# Shaping an antibody interface against a HugZ family protein

The starting design is an antibody Fv that sits against a largely helical patch of a bacterial HugZ family protein.

Target: MENTVAKTDTGDDFSSVQSQLAGLLSSRQSLVFSTCDAQGLSELGVAPFVYDEGDFAVLLSNLAPHTQHLLHSPHIQVMLLEDEAETRQPYARVRMSVSCAAQRLARSEARSDAVFELMQARFGSIVPLLRDLDDFHVFILTPKYGRFIAGFGKAYRLEGVSVVEHLRG

Starting design: VH: QVQLQESGPGLVKPSQTLSLTCTVSAYSIDILDAWNWIRQHPGKGLEWIGYIINRGKTRYNPSLKSRVTISRDTSKNQFSLKLSSVTAADTAVYYCARFTPQLLFASWGQGTTLTVSS VL: DIQMTQSPSSLSASVGDRVTITCRASQNINNFVAWYQQKPGKVPKPLIYSSSNLQSGVPSRFSGSGSGTDFTLTISSLQPEDVATYFCHQTYSLPFTFGAGTKLELK

In silico complex, binder last:
């Protein structure tokens, strides 16, 4: 009786799946993203990232088309996925897809400085070089909702990056 | 093939300003790479002086920053070093070098010896 | 400023020997190390970038390894043309800093 107090009535314990998602987050250096223009035409991109304070952070050039989309429509889809060489079954490739709200940080903001420091720790001296290019800005991508595929038959709904429901059909 | 070539005087008197120019061929300096000056004192290791990037932004070694100016002339595809108030301690071989996004000095000039002597 | 402490300062080895040169960074610099070979009177030549990636045109007897603070350059079978001074370079942050060099000589 006491053991059911900490678990759902479905019997699901998401701690193992949540750990798998955390492993994916910590092991990936870049994310795939999608933006749309006002006409609904999509643009895909790839960006190196850090995960900080519950947000993805990326450096994007204001000159890039996908960055211009975000200035008009601050919604972005983000995907992380395992390497294809490590995938046993392509239909069950481990991956996370989340809808995010995007926010550009001003270069003078303290959080912008903090993100640049995290990026440099991860990617080295290319980061100060990009920072000097004036058109690069930190974009904060805040996860809202999504899906996590942890393997065959293991699809889960996310709120933010938290596993909240097993999707059985 | 990217080629870098230093030019300037071989001898400078104390307290004067050293001026060196690097001419880059077969590659535009108006691209993302960083364009560096590096020196090597007699019998010693390498010391990074500073760089300039394609937008004209510069970064200098803090140990030299009060005396160093790096500039570029994109119409001549050149970048230059000025080091003021030189002393005998500034005697070295001076290299220009290209630092690439792969994070290495991929291309070097042949080097030019500068001697500071009375 | 990140100090790069290189050892040994010099060494002698015979043709065919395995040679190992080390660098230690004063802080964690991930894998952001490059290695250069410099022969007397010559410019440095890049050998390795990002700790372990072999630069194009460099013989496969050269390899690099390490992460964090400790890094190695290895020559699996020393050749006469490998007589040179070798430098490590941290590519993590500015100012760029170099190891003091290792002078490699034939016995």
């Amino acid at each position: 009786m006491e053991n059911t107090v900490a678990k759902t009535d479905t019997g699901d314990d998401f701690s193992s799946v949540q750990s798998q998602l955390a492993g994916l987050l910590s092991s990936r250096q870049s994310l795939v993203f999608s933006t749309c223009d006002a006409q609904g035409l999509s643009e895909l991109g790839v960006a190196p990232f850090v995960y900080d304070e519950g947000d993805f952070a990326v450096l994007l050039s204001n000159l890039a088309p996908h960055t211009q989309h975000l200035l008009h429509s601050p919604h972005i889809q983000v995907m992380l996925l395992e390497d294809e060489a490590e995938t046993r079954q392509p239909y069950a490739r481990v991956r996370m897809s989340v809808s995010c709200a995007a926010q550009r940080l001003a270069r003078s903001e303290a959080r912008s400085d903090a993100v640049f420091e995290l990026m440099q720790a991860r990617f080295g001296s290319i980061v100060p070089l990009l920072r000097d290019l004036d058109d690069f800005h930190v974009f904060i991508l805040t996860p809202k909702y999504g899906r996590f595929i942890a393997g065959f038959g293991k699809a889960y709904r996310l709120e933010g990056v938290s596993v909240v429901e097993h999707l059985r059909g | 093939q990217v080629q870098l070539q230093e030019s300037g005087p071989g001898l400078v008197k104390p307290s004067q300003t050293l001026s060196l120019t690097c001419t880059v061929s077969a590659y535009s300096i108006d691209i993302l790479d960083a364009w560096n000056w590096i020196r090597q004192h007699p019998g010693k290791g390498l010391e990074w002086i500073g760089y300039i990037i394609n937008r004209g932004k510069t970064r200098y070694n803090p140990s030299l920053k009060s005396r160093v100016t790096i500039s570029r002339d994109t119409s001549k595809n050149q970048f230059s070093l000025k080091l003021s108030s030189v002393t005998a301690a500034d005697t070295a071989v001076y290299y220009c070098a290209r630092f690439t996004p792969q994070l290495l000095f991929a291309s070097w000039g042949q080097g030019t010896t500068l001697t500071v002597s009375s | 400023d990140i100090q790069m402490t290189q050892s040994p300062s010099s060494l002698s080895a015979s043709v065919g020997d395995r040679v190992t040169i080390t660098c230690r960074a004063s802080q964690n610099i991930n894998n952001f190390v490059a290695w250069y070979q410099q022969k007397p009177g010559k410019v440095p030549k890049p050998l390795i970038y990002s700790s372990s990636n072999l630069q194009s045109g460099v013989p496969s007897r050269f390899s690099g390894s390490g992460s964090g603070t400790d890094f190695t350059l290895t020559i699996s079978s020393l050749q006469p043309e490998d007589v040179a001074t070798y430098f490590c370079h941290q590519t993590y942050s500015l100012p760029f800093t170099f190891g003091a060099g290792t002078k490699l000589e034939l016995k």

Numbering runs sequentially along each chain. Antibody residues are marked heavy or light, and all others belong to the target. However plausible they look, the structures and binding effects here are predictions, not measurements.

The light chain covers one end of the patch. Light F32 lies against R122, F123 and G124, light Y92 against A121, and light F96 against S125, while the backbones of light T91 and Y92 hydrogen-bond to S125. The heavy chain covers the rest: heavy L103 meets I126, heavy L32 meets L133, and heavy K57 rests on D132. Heavy R59 forms a salt bridge with D132, and heavy R55 forms one with D135 while bonding to the L133 backbone.

## 1. Light Y92Q

What happens when light Y92Q trades an aromatic ring in CDR-L3 for a flexible amide? The modelled interface improves, and the edit is carried forward.

The tyrosine rests on target A121. Glutamine gives that up but hydrogen-bonds with both the side chain and the backbone of Q120, keeping the backbone bond to S125. These polar contacts plausibly repay the lost packing.

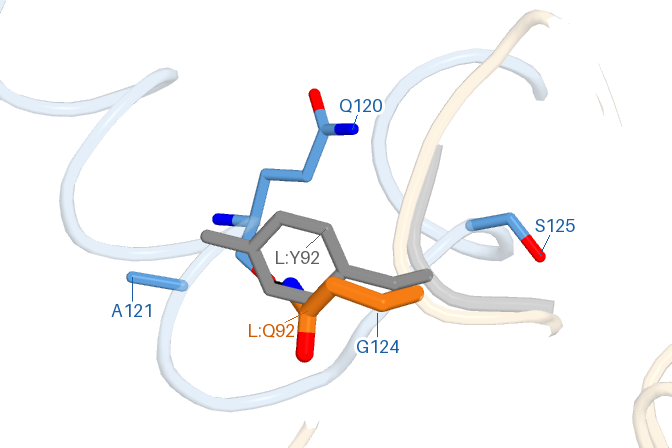
Light Y92Q near target Q120, A121 and S125, with the old side chain gray, the new one orange and target residues blue. These views use one predicted model apiece and draw its polar contacts as dashes; the text follows the consensus of the predictions, so the two can differ.

## 2. Heavy I53L

Does moving a side-chain branch, as heavy I53L does in CDR-H2, matter? The candidate underperforms the best design so far in silico and is set aside.

Isoleucine touches target D132. Leucine reaches L129 as well, and heavy R55 recovers a hydrogen bond to the L133 backbone. These apparent gains do not explain the result.

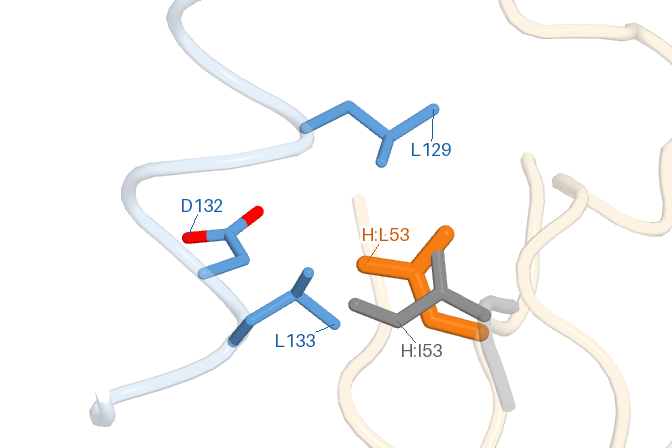
Heavy I53L beside target L129, D132 and L133.

## 3. Heavy Y51R and L103M

What comes of pairing heavy Y51R in CDR-H2 with heavy L103M in CDR-H3? Predicted binding is about unchanged, and neither edit is kept.

Arginine exchanges the tyrosine's contact with target L129 for a salt bridge to D132. Methionine extends the leucine's reach from I126 to G124 and S125, and heavy L32 picks up L129. The effects may cancel, or each may be small.

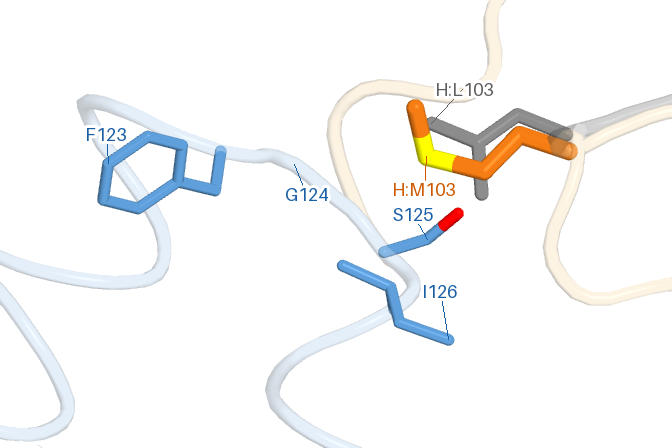
Heavy L103M with target F123, G124, S125 and I126.

## 4. Light T91L and L94S

Suppose CDR-L3 grows at one position and shrinks at another, through light T91L and L94S: what follows? The modelled interface deteriorates sharply, so both edits are dropped.

Light 91 keeps its backbone bonds to target S125. Serine at light 94 loses the leucine's faint contact with Q120 and P128, and L129 trades heavy Y51 for heavy L32 as a neighbor. Either edit could be responsible, and preserving those hydrogen bonds is evidently not enough.

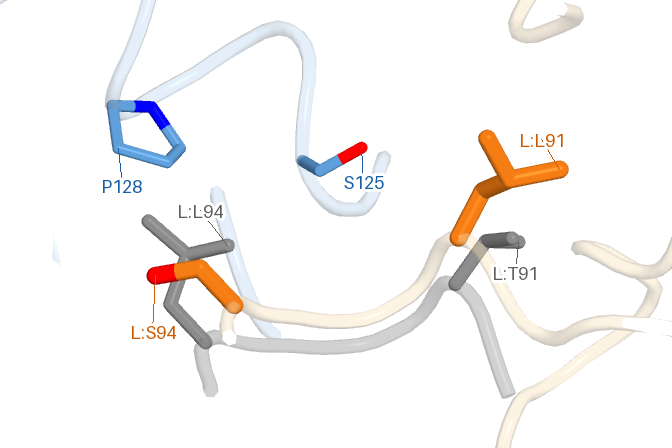
Light T91L and L94S near target S125 and P128.

## 5. Heavy F99T

How does the design respond when heavy F99T puts a small polar residue in CDR-H3? The edit is computed to be strongly unfavorable and is discarded.

Phenylalanine only grazes target S125, yet with threonine the antibody cannot be placed reliably on the target. One inference is that the ring supports the binding loops from within.

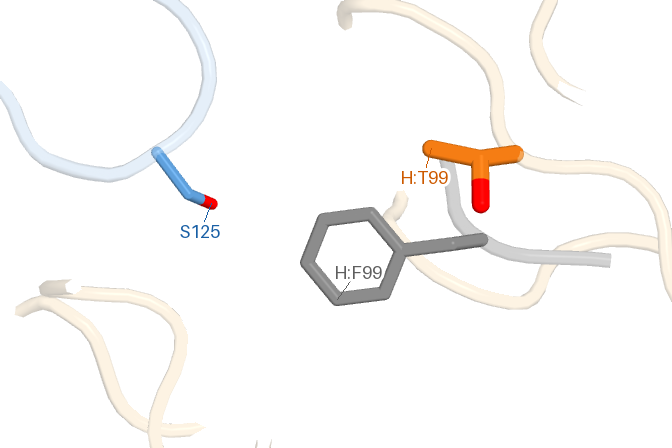
Heavy F99T with target S125.

## 6. Light N30D

And what if light N30D turns an amide in CDR-L1 into an acid? This is predicted to impair binding greatly, so asparagine stays.

Asparagine hydrogen-bonds to the backbone of target A121, whereas aspartate merely brushes R122. An amide can donate a hydrogen bond to a backbone carbonyl and a carboxylate cannot, which probably explains the loss. No salt bridge with R122 appears in compensation.

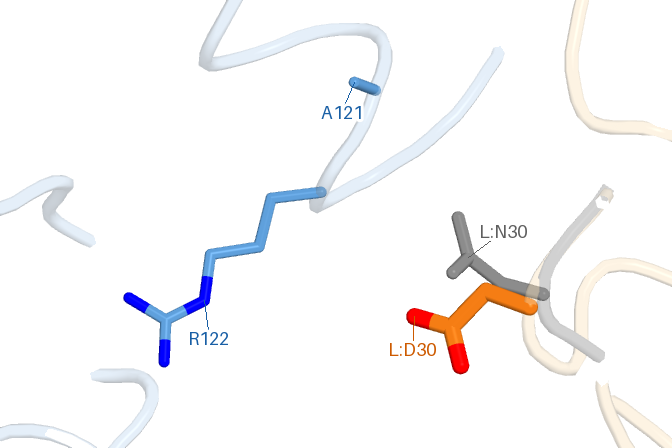
Light N30D beside target A121 and R122.

## 7. Heavy F99N

What does an amide do in CDR-H3, with heavy F99N? The candidate underperforms by a wide margin in silico and is not kept.

The ring's marginal contact with target S125 again gives way to an uncertain binding arrangement. Asparagine and threonine are both smaller and more polar than phenylalanine, suggesting a need for nonpolar bulk here.

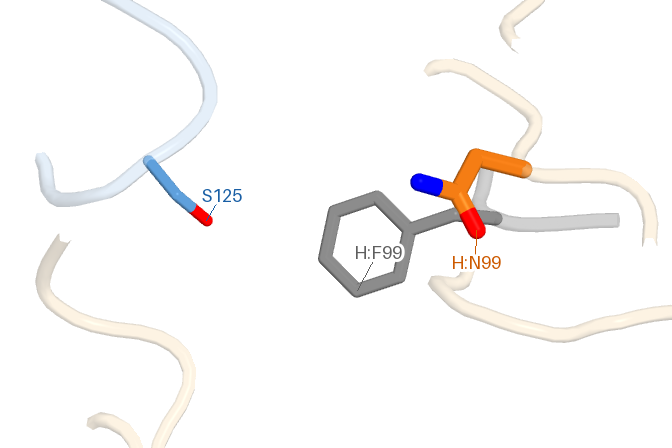
Heavy F99N, laid onto the earlier design's pose, near target S125.

## 8. Heavy Y51R and F99V

How does a nonpolar replacement, heavy F99V, fare alongside heavy Y51R? The pair is computed to be unfavorable and is left behind.

Arginine keeps the tyrosine's contact with target L129 and adds a salt bridge to D132, while heavy L32 also gains L129. Valine loses the ring's slight touch on S125. The earlier results at heavy 99 cast suspicion on the valine, though this candidate does not isolate it.

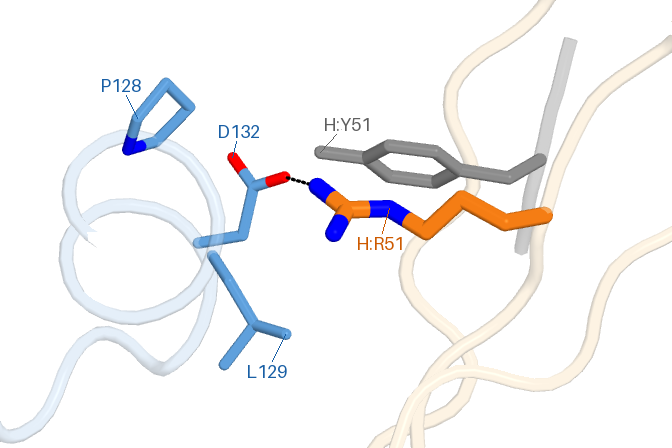
Heavy Y51R with target P128, L129 and D132.

## 9. Light S93T

Does the extra methyl group of light S93T change anything in CDR-L3? The candidate runs about level with the best design so far in silico, and serine remains.

Serine skims target Q120 and S125, while threonine hydrogen-bonds to Q120. Such a bond may earn little because it replaces bonds to water.

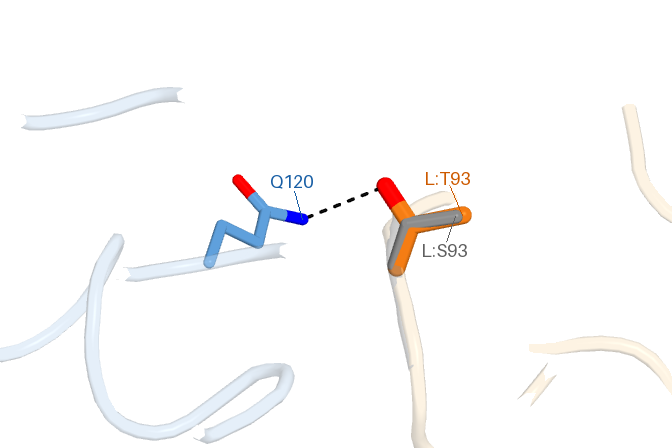
Light S93T beside target Q120.

## 10. Heavy R55H and light Q92W

What happens when heavy R55H and light Q92W place rings at opposite ends of the interface? Together they are predicted to impair binding severely, and both are rejected.

Heavy R55 lies against target L133 and pairs with D135, and light Q92 bonds to Q120 and S125. After the edits, no dependable arrangement emerges. Histidine, shorter and mostly neutral, may fail to replace the salt bridge, or tryptophan may crowd its site.

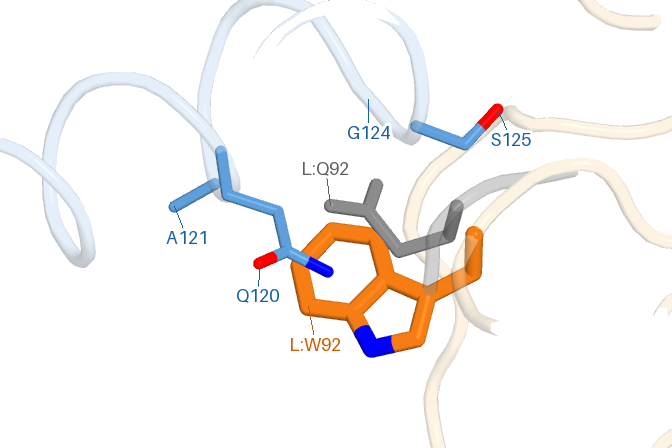
Light Q92W near target Q120, A121, G124 and S125.

## 11. Heavy N54T and light F96W

Where do heavy N54T in CDR-H2 and light F96W in CDR-L3 take the design? The modelled interface deteriorates, and neither edit is adopted.

Heavy 54 hardly touches target L133 in either form. Tryptophan keeps the ring contact with S125 and adds a hydrogen bond, but light Q92 loses its backbone bond there. Heavy L32 also leaves L133, and heavy I53 leaves D132. The larger ring may shift the antibody, although either edit could contribute.

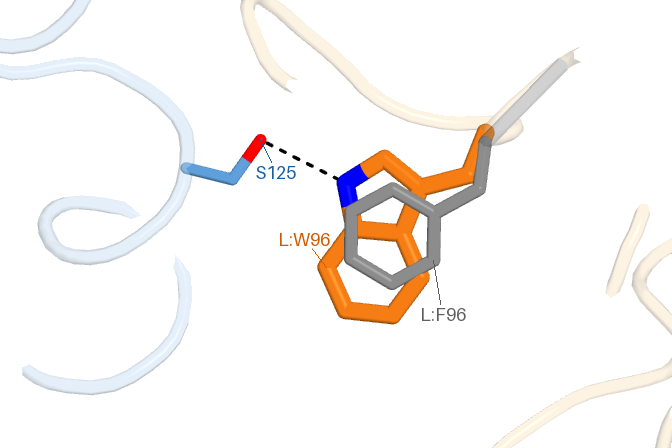
Light F96W with target S125.

## 12. Heavy A34G and F99I

What should we expect from heavy A34G in CDR-H1 combined with heavy F99I? The combination is computed to be highly unfavorable and goes no further.

Alanine only brushes target L129, as phenylalanine does S125, yet the edited antibody has no trustworthy placement. Glycine may loosen its loop. Isoleucine, like valine, may be a poor substitute for a flat ring despite being nonpolar.

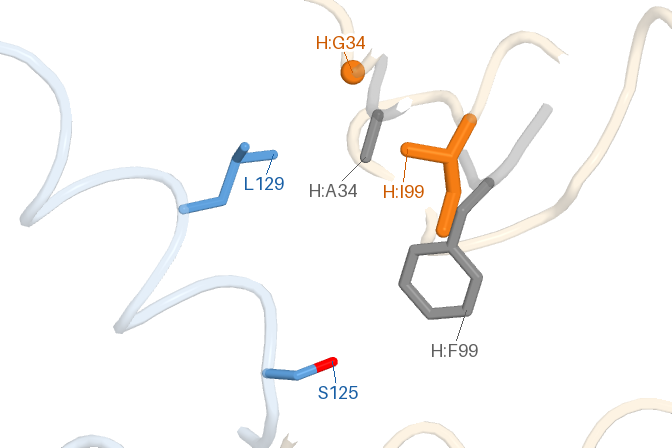
Heavy F99I and A34G near target S125 and L129.

## 13. Heavy P101I and light T91I

How do the two CDR3 loops take to isoleucine, through heavy P101I and light T91I? In silico, the candidate greatly underperforms the best design so far, which stands.

Proline rests on target I126, and the threonine backbone bonds to S125. With both replaced, the complex is too uncertain to read. Lost loop rigidity and added bulk near S125 are both possible causes.

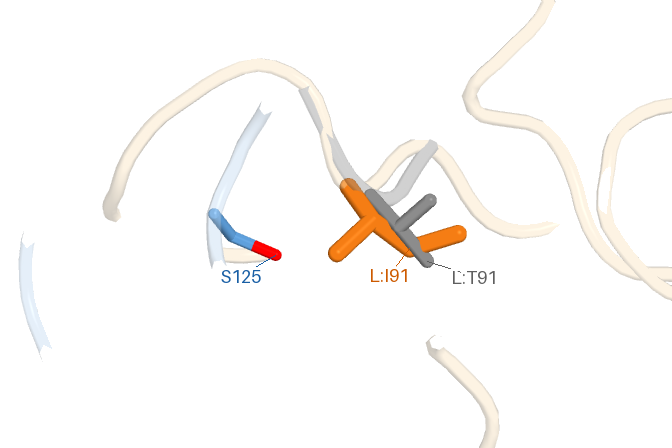
Light T91I, laid onto the earlier design's pose, beside target S125.

## 14. Heavy I53L and K57Q

What if heavy I53L returns with a CDR-H2 neighbor, heavy K57Q? The pair is predicted to improve binding, and both edits join the best design so far.

The old side chains each touch target D132. Now leucine spans L129, D132 and L133, while glutamine lies against D132 and L133 and bonds to the L133 backbone. Heavy Y51 gains a hydrogen bond to D132, and heavy L32 moves from L133 to I126 and L130.

Since heavy I53L alone is computed to be unfavorable, the glutamine makes the difference, perhaps by anchoring the loop to the target backbone. Whether it needs the leucine is untested.

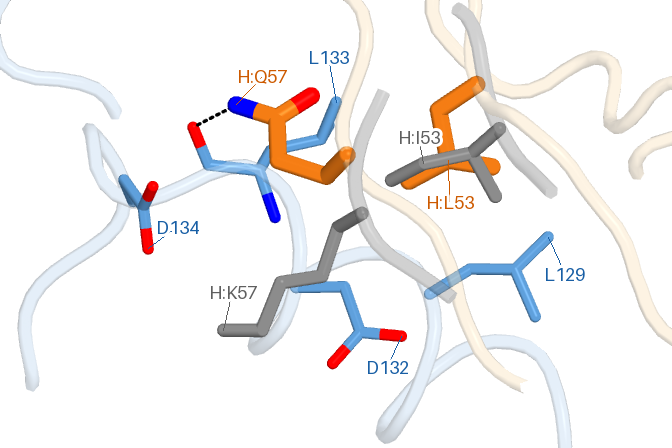
Heavy I53L and K57Q with target L129, D132, L133 and D134.

## 15. Heavy P101L and light L94K

What results from heavy P101L in CDR-H3 and a new charge, light L94K, in CDR-L3? The modelled interface deteriorates badly, and the pair is dropped.

In the best design so far, heavy P101 just grazes target I126 and light L94 sits against P128. The candidate finds no convincing way to dock. Lysine may suit the nonpolar P128 poorly, or the heavy loop may depend on its proline for shape.

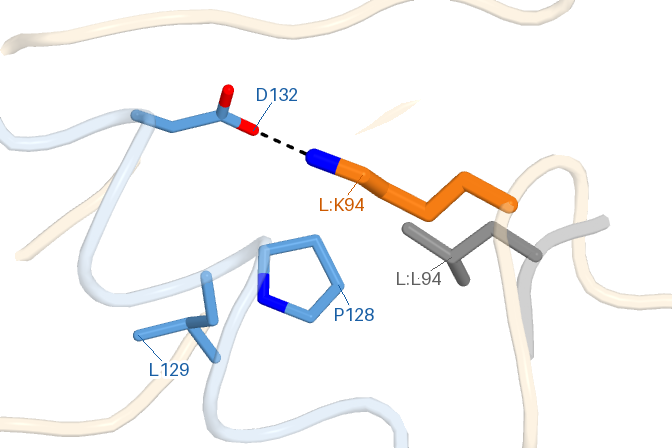
Light L94K near target P128, L129 and D132.

## 16. Light Q92F and S93A

How does a less polar CDR-L3, with light Q92F and S93A, compare? It outperforms the best design so far in silico, and both edits are kept.

Phenylalanine gives up the glutamine's side-chain bond but lies against target Q120 and A121, and its backbone still bonds to Q120 and S125. Alanine, like serine, only skims Q120 and S125. Elsewhere, heavy L32 loses I126 and L130, and heavy Y51 loses L129.

Ring packing over intact backbone bonds may explain the gain. Yet tyrosine at light 92 trails glutamine in an earlier setting, so a ring is no guarantee, and the alanine may contribute.

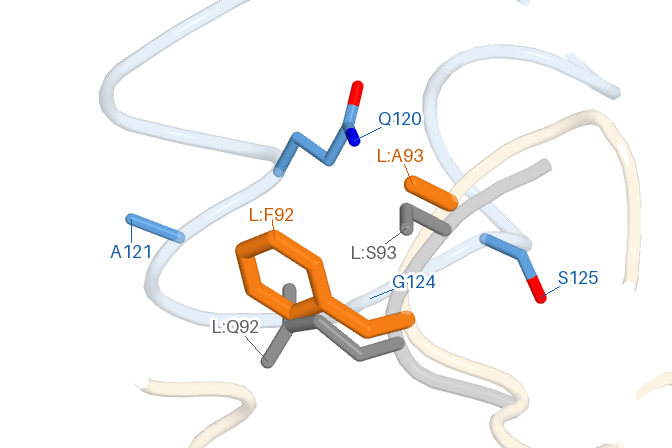
Light Q92F and S93A with target Q120, A121, G124 and S125.

## 17. Heavy L32I and Y51P

What is the effect of heavy L32I in CDR-H1 together with heavy Y51P in CDR-H2? The edits are computed to be unfavorable and are not retained.

Isoleucine loses the leucine's faint contact with target L129 and L133. Proline cannot supply the tyrosine's hydrogen bond to D132 and scarcely reaches L129. Heavy F99 and light L94 settle against L129, apparently without making up the difference.

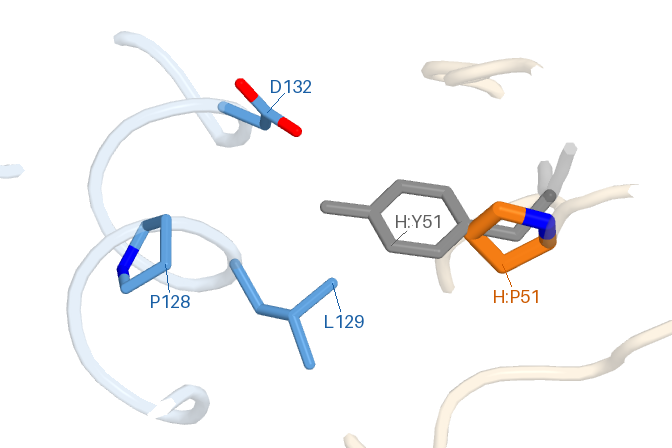
Heavy Y51P beside target P128, L129 and D132.

## What this target wants from a binder

The best design overall is candidate 16, carrying heavy I53L and K57Q with light Q92F and S93A. It far outperforms the starting design in silico, and its interface is predicted with confidence.

Final design: VH: QVQLQESGPGLVKPSQTLSLTCTVSAYSIDILDAWNWIRQHPGKGLEWIGYILNRGQTRYNPSLKSRVTISRDTSKNQFSLKLSSVTAADTAVYYCARFTPQLLFASWGQGTTLTVSS VL: DIQMTQSPSSLSASVGDRVTITCRASQNINNFVAWYQQKPGKVPKPLIYSSSNLQSGVPSRFSGSGSGTDFTLTISSLQPEDVATYFCHQTFALPFTFGAGTKLELK

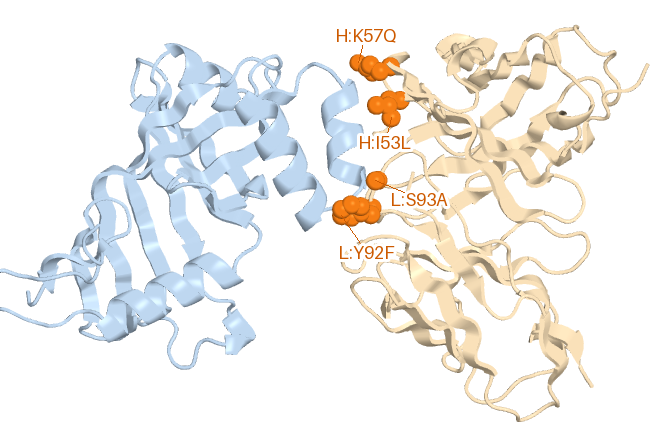
The whole final complex, with the target pale blue, the antibody pale orange and side chains that differ from the start as orange spheres.

Around target Q120 to S125, the predictions favor hydrogen bonds flanked by rings. The backbones of light T91 and F92 hold S125, and the amide of light N30 bonds to the A121 backbone. Light F92 covers Q120 and A121, light F32 covers R122 to G124, and light F96 meets S125. Farther along, nonpolar heavy L103 and light L94 meet I126 and P128.

At the acidic end, they favor heavy R59 and R55 opposite D132 and D135, with the hydroxyl of heavy Y51 bonding to D132. Heavy L53 against L129 and L133 is favored in company with heavy Q57, whose amide reaches the L133 backbone.

The predictions argue against an acid at light 30 and against replacing heavy F99 with smaller residues, however little it touches the target. Paired edits suggest, less firmly, keeping heavy R55 and P101 and light T91 and L94, and avoiding tryptophan at light 92 or 96. An added contact is no assurance of better predicted binding, so each should be weighed against what moves around it.